# Nanobody recognition of a VRR-NUC domain-containing protein

The target was a VRR-NUC domain-containing protein from Caudoviricetes.

Target sequence: MLEASIEKYLIGVVKKYQGISLKLVPFGLKGIPDRLIVLPGPRIIFCELKRPEGGRYSPHQIEWRRRLTALGCEWAGVKTKAEVDALIGGTPNEQ

Starting nanobody, numbered sequentially along its chain: QVQLQESGGGLVQPGGSLRLSCAASGTILSDYTVGWYRQAPGKERELVASINVIGITFYAESVEGRFTISRDNVKNTLYLQMNSLKPEDTAMYYCRDFNTDSWGQGTQVTVSS

A model of the two together, with the target as the first chain:
């Protein structure tokens, strides 16, 4: 399964739950997460996408994870459609 | 560093129950989506249950209605209550914080008559 396929699925799931998925395209910064997800609540997620057989996160990605986590932001890595559903799915009233 | 320690596995007869525990240190489980995965011999690791930061649970179809995930924020511990166990549930079970890319040793669950 290609990373682009998971990204397309993520975008659709985010839209289903009335959210916005923004692609992050940095100038001169390495390892910034692939997408910023904004959901009602509010809920804001810095999301990194990996293929199911998965490479490791790069040192720059790990450092950004550490920095964002230290600031209290939600950071998540997902590799499969099931993980996308687990991360994004539902609203408080759908439980 | 973040450490997740699984426990509670064992050998049980079909129809039996087990409760798995995942004790966390170096992270706060309520801050992230967390879940249980399993891997049977010769198969890919699969997500079986999770709970996200707003408390919404996810279950794989194969376990829905039989497994219940829960989180104790005071003890910083994730649980998986497994009821009506079937031989197909035999696997190594792992907990995972979506804020990490590493796996612990897991806890073995074996369901056999």

None of these binders was made or assayed; all structures and binding outcomes were computed.

## Variant 1

Against the starting nanobody, the variant carrying Asp31 to Ser and Ile56 to Gln won on predicted affinity and became the current lead. In CDR1, Ser31 grazed target Glu74, where aspartate had made no stable contact; removing a negative charge near that carboxylate may have helped. In CDR2, Gln56 lay against target Gly90 as isoleucine had, while binder Thr57 gained a main-chain hydrogen bond with target Thr91.

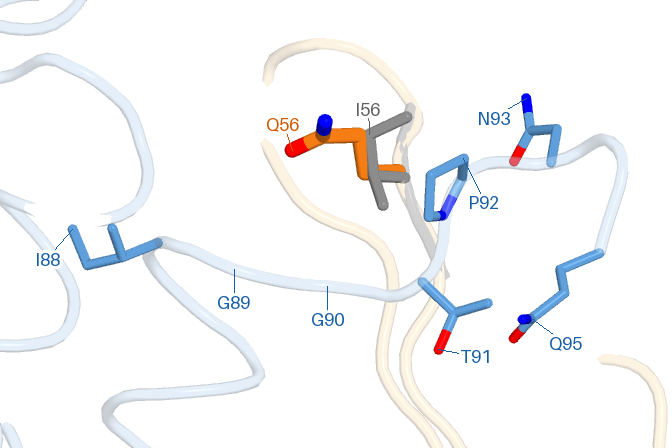
Ile56 to Gln beside target Gly89 to Asn93, with the old side chain gray, the new one orange and target residues blue. Only one of the repeated predictions is pictured each time, with dashes for its possible hydrogen bonds; the discussion ignores those that don't recur across predictions.

## Variant 2

Here Val53 to Thr and Gln56 to Arg were examined. Predicted binding was enhanced, and both were carried forward. Valine had merely rested against target Glu74, whereas the similarly sized threonine added hydrogen bonds to target Arg43 and Glu74. Binder Arg56 extended the contact with target Gly90 to Tyr17, Thr91 and Pro92, and hydrogen-bonded to the backbone of Gly89 and Gly90. Either set of polar contacts could have supplied the gain.

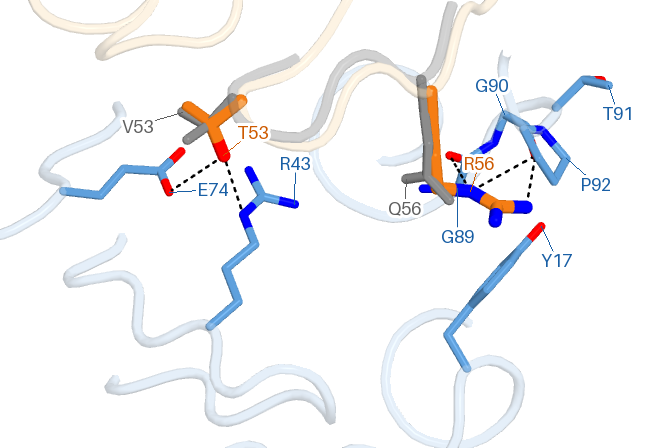
Gln56 to Arg and Val53 to Thr with target Tyr17, Arg43, Glu74 and Gly89 to Pro92.

## Variant 3

For this binder, Arg56 to His, Phe58 to Ser and Asn99 to Gln were together predicted to be binding-neutral, and the lead stood. His56 lost arginine's hydrogen bonds, Ser58 only skimmed the target helix at Asp85 and Ala86, and Gln99 lost the bonds to target Arg65, Thr69 and Trp75. New contacts from binder Asn52 and Ile54 to the target's Gly89 to Thr91 stretch may have compensated.

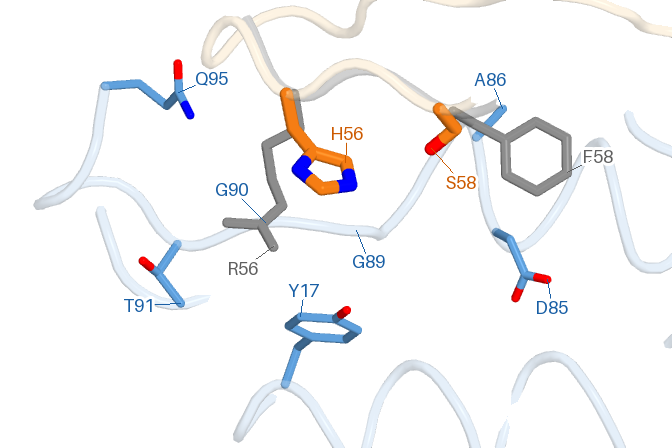
Arg56 to His and Phe58 to Ser near target Asp85, Ala86, Gly89 and Gly90.

## Variant 4

Relative to the current lead, Phe58 to Lys with Asp101 to Phe was predicted to bind worse and was dropped. Lys58 traded the ring's packing against target Ala82, Asp85 and Ala86 for contact with Gly90. In CDR3, Phe101 still met target Tyr57 but could not keep aspartate's salt bridge to target Lys50. Binder Asn99 also lost its bonds to target Thr69 and Trp75. These losses apparently outweighed gains elsewhere.

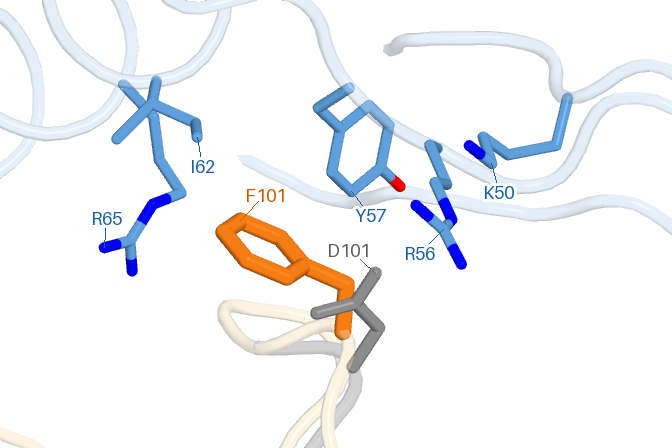
Asp101 to Phe among target Lys50, Tyr57 and Arg65.

## Variant 5

All told, the variant with Arg56 to Lys, Phe98 to Trp and Asn99 to Asp was predicted to bind far more weakly and was discarded. It could not be placed reliably on the target, leaving its contacts unknown. In the lead, Phe98 nestled among target Ala76, Val78, Glu83, Ala86 and Leu87, a site possibly too tight for an indole.

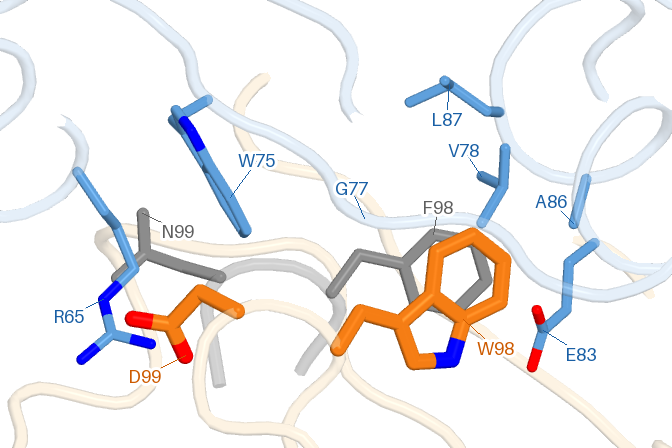
Phe98 to Trp and Asn99 to Asp with target Arg65, Trp75, Val78 and Leu87.

## Variant 6

Against the current lead, Ser31 to Ala with Asn99 to Ser tied on predicted affinity and was not retained. Ala31 brushed target Glu74 just as serine had. The short Ser99 gave up asparagine's hydrogen bonds, but binder Gly55 and Arg96 gained bonds to the target backbone at Asn93 and Gly77, respectively, perhaps balancing the loss.

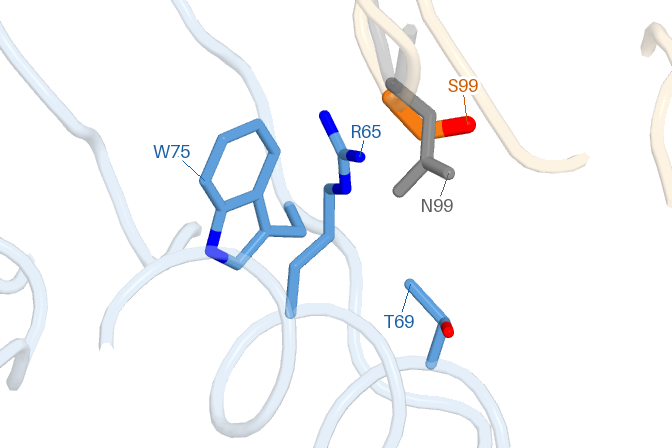
Asn99 to Ser beside target Arg65, Thr69 and Trp75.

## Variant 7

Here Thr33 to Gln and Arg56 to Tyr were examined. Predicted binding was greatly diminished, so the lead stayed. Tyr56 covered target Gly90 to Pro92 without arginine's hydrogen bonds. Gln33 still touched target Leu87, but binder Phe98 lost its hold on target Ala76, Gly77 and Val78, suggesting that the longer glutamine crowded this shared patch.

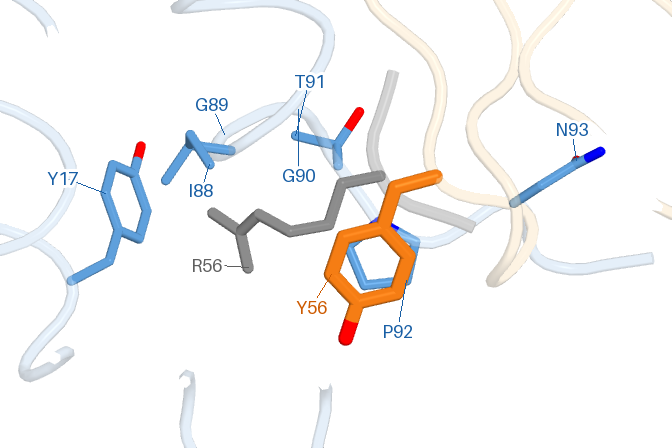
Arg56 to Tyr against target Tyr17 and Gly89 to Pro92.

## Variant 8

For this binder, Asn99 to Trp with Thr100 to Gln was modelled as binding-neutral, and neither was adopted. Trp99 kept the hydrogen bonds to target Arg65 and Thr69, and leaned on target Trp75 instead of bonding to its backbone. Gln100, like threonine, made only glancing contact. This part of CDR3 seemed to have room for bulk without rewarding it.

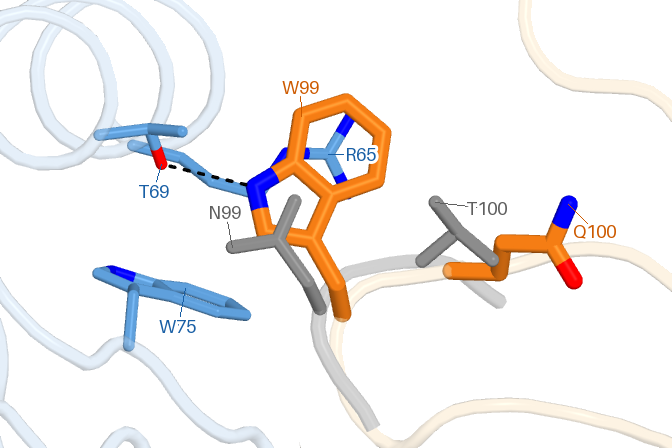
Asn99 to Trp and Thr100 to Gln near target Arg65, Thr69 and Trp75.

## Variant 9

Relative to the current lead, Asn52 to Gly with Arg96 to Leu was expected to bind far worse and was set aside. No dependable binding arrangement emerged. In the lead, Asn52 touched target Arg43 and bonded to the backbone of target Leu87, while Arg96 formed a salt bridge with target Glu83. Glycine has no side chain and leucine no charge, so either mutation might have removed an anchor.

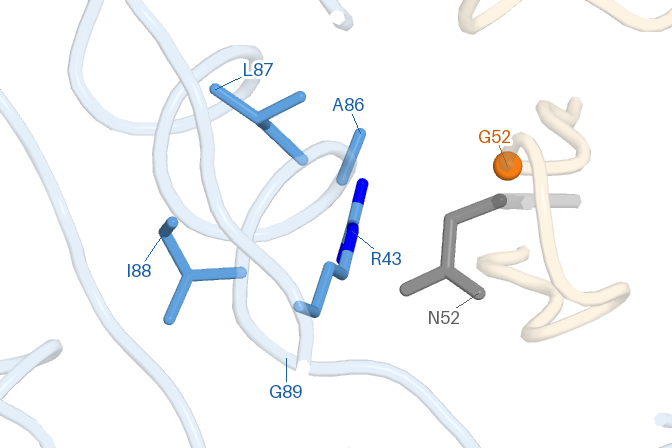
Asn52 to Gly with target Arg43, Leu87 and Gly89.

## Variant 10

All told, the variant with Ser50 to Asn and Phe98 to Val was computed to bind much more weakly, and the lead held. Its position on the target was uncertain. Valine was probably too small to fill the largely nonpolar site of Phe98, and Asn50 may have lacked room where serine had just reached target Ala86.

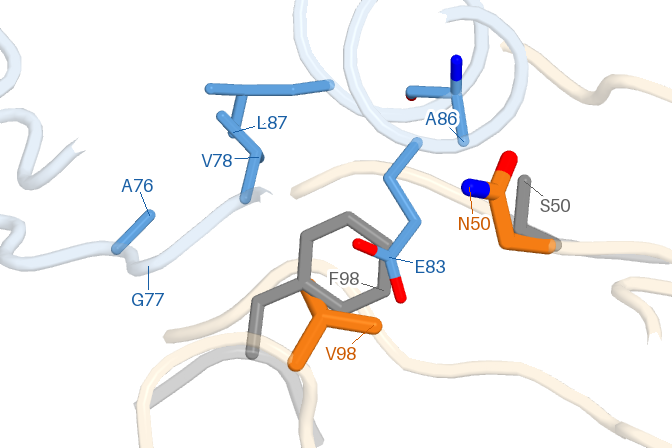
Phe98 to Val and Ser50 to Asn, laid onto the lead's pose beside target Val78, Glu83, Ala86 and Leu87.

## Variant 11

Against the current lead, the variant with Tyr32 to Asn, Thr53 to Ser and Thr57 to Ile won on predicted affinity and took its place. Ile57 kept the main-chain bond to target Thr91 and added packing against target Asn93. Ser53 preserved the hydrogen bonds to target Arg43 and Glu74, while Asn32 stayed as peripheral as tyrosine. Binder Ile54 now met target Arg43, and binder Arg96 bonded to the backbone of target Gly77. A snugger CDR2 was a plausible cause, though no mutation was tried alone.

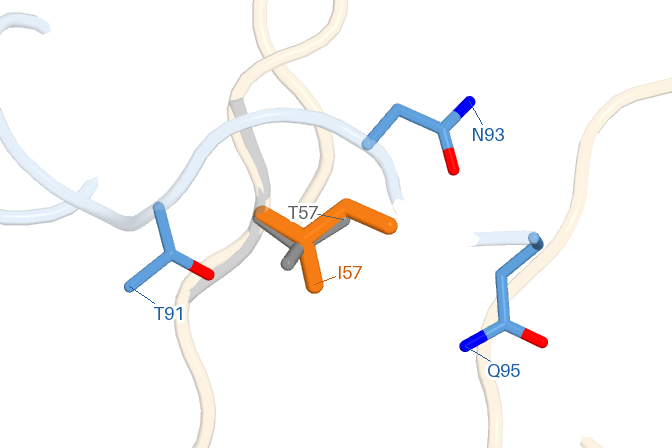
Thr57 to Ile beside target Thr91, Asn93 and Gln95.

## Variant 12

Here Thr33 to Gly and Ser53 to Arg were examined. Predicted binding fell sharply, and neither was kept. Gly33 lost threonine's packing against target Ala86 and Leu87. Arg53 bonded to the target backbone at Gly72 and Cys73 instead of bridging Arg43 and Glu74. A cavity, or a positive charge placed near target Arg43, could have explained the decline.

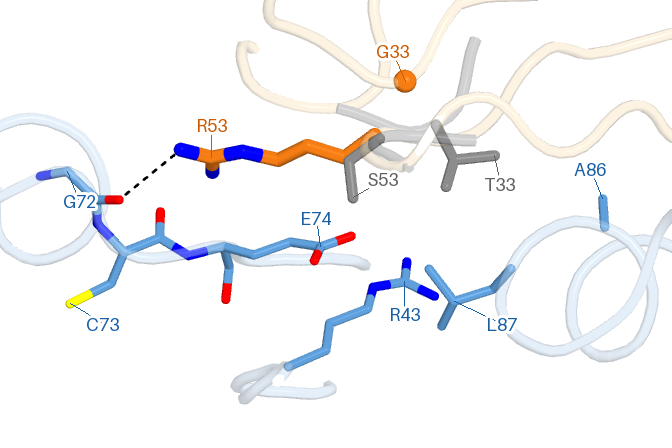
Ser53 to Arg and Thr33 to Gly with target Arg43, Glu74, Ala86 and Leu87.

## Variant 13

For this binder, Arg56 to Pro with Phe98 to Ile was predicted to hinder binding severely, leaving the lead unchanged. Pro56 still lay along target Gly90 to Pro92 but had no hydrogen-bond donor. Of phenylalanine's target partners, Ile98 retained only Glu83, which itself lost contact with binder framework residues Tyr37 and Leu47. The disturbance thus appeared to spread beyond the mutated sites.

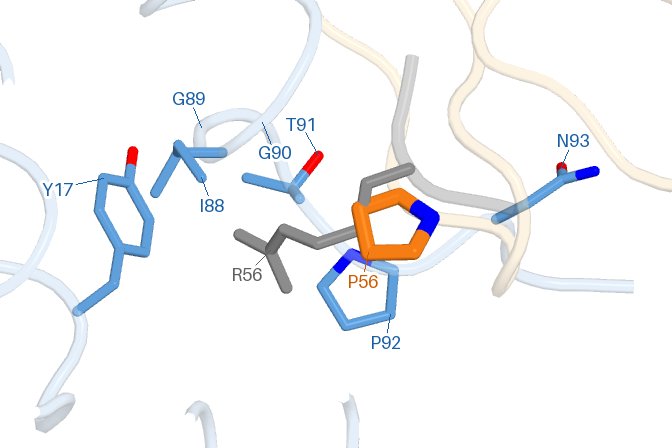
Arg56 to Pro near target Tyr17 and Gly89 to Pro92.

## Variant 14

Relative to the current lead, the combination of Ser50 to Leu, Ile57 to Thr and Asn99 to Ser was predicted to bind far worse and was dropped. There was no trustworthy complex to inspect. Binder Thr57 and Ser99 had been tolerated earlier, so suspicion fell on the bulk of Leu50 near target Ala86.

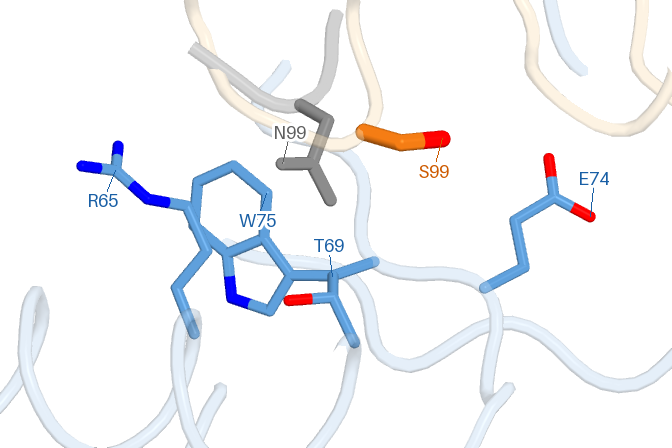
Asn99 to Ser with target Arg65, Thr69, Glu74 and Trp75.

## Variant 15

All told, the variant with Asn99 to Ile and Asp101 to Glu was modelled as binding more weakly and was not adopted. Nonpolar Ile99 kept its backbone's bond to target Arg65 but lost those to target Thr69 and Trp75. Glu101 held target Tyr57 yet lost the salt bridge to Arg65, suggesting that side-chain length mattered as well as charge.

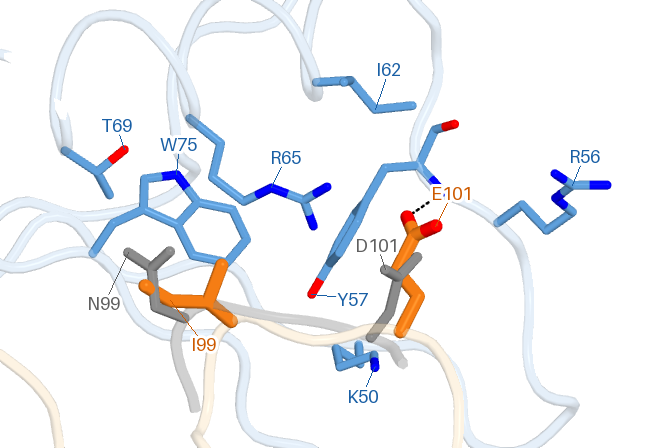
Asp101 to Glu and Asn99 to Ile among target Tyr57, Arg65, Thr69 and Trp75.

## Variant 16

Against the current lead, Arg56 to Gln with Phe98 to Leu lost heavily on predicted affinity and was discarded. Gln56 lacked arginine's bonds to target Gly89 and Gly90. Leu98 kept the main-chain bond with target Gly77 and contact with Glu83, but no longer reached Ala76, Val78, Ala86 or Leu87. Hydrophobicity alone seemed a poor substitute for the ring's shape.

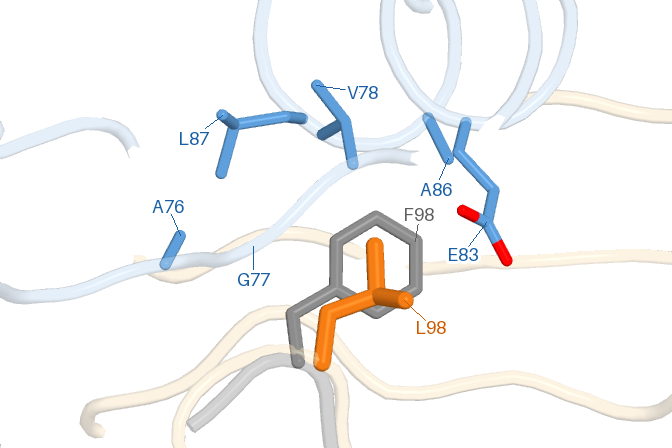
Phe98 to Leu with target Ala76 to Val78, Glu83, Ala86 and Leu87.

## The final design and the target's preferences

Variant 11 was the best overall, predicted to bind far better than the starting nanobody. It carried Asp31 to Ser, Tyr32 to Asn, Val53 to Ser, Ile56 to Arg and Thr57 to Ile.

Final sequence: QVQLQESGGGLVQPGGSLRLSCAASGTILSSNTVGWYRQAPGKERELVASINSIGRIFYAESVEGRFTISRDNVKNTLYLQMNSLKPEDTAMYYCRDFNTDSWGQGTQVTVSS

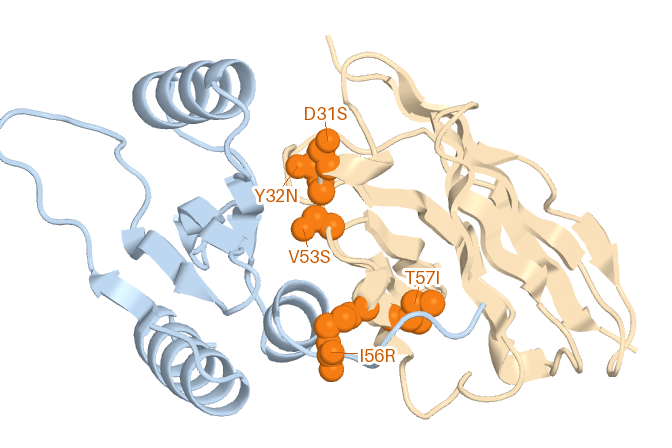
The whole final complex, with the target pale blue, the binder pale orange and side chains differing from the start as orange spheres.

The predictions favored preserving the binder's core: Phe98 between the target's strand and helix, compact Thr33 against target Ala86 and Leu87, Asn52 on the target backbone, and Arg96, Tyr37 and Leu47 around target Glu83. In CDR2 they favored a small hydroxyl side chain at 53 to bridge target Arg43 and Glu74, and a long hydrogen-bond donor, Arg56, with nonpolar Ile57 along the target's Gly89 to Asn93 loop. The short acid Asp101 suited the target's Tyr57 and Arg65, while binder positions 31, 99 and 100 tolerated some variation.

They disfavored variants that replaced Phe98, enlarged Ser50, resized Thr33, put arginine at 53, altered Asp101, or removed Asn52 and Arg96 together. Because every variant combined mutations, each single-position preference remained an inference.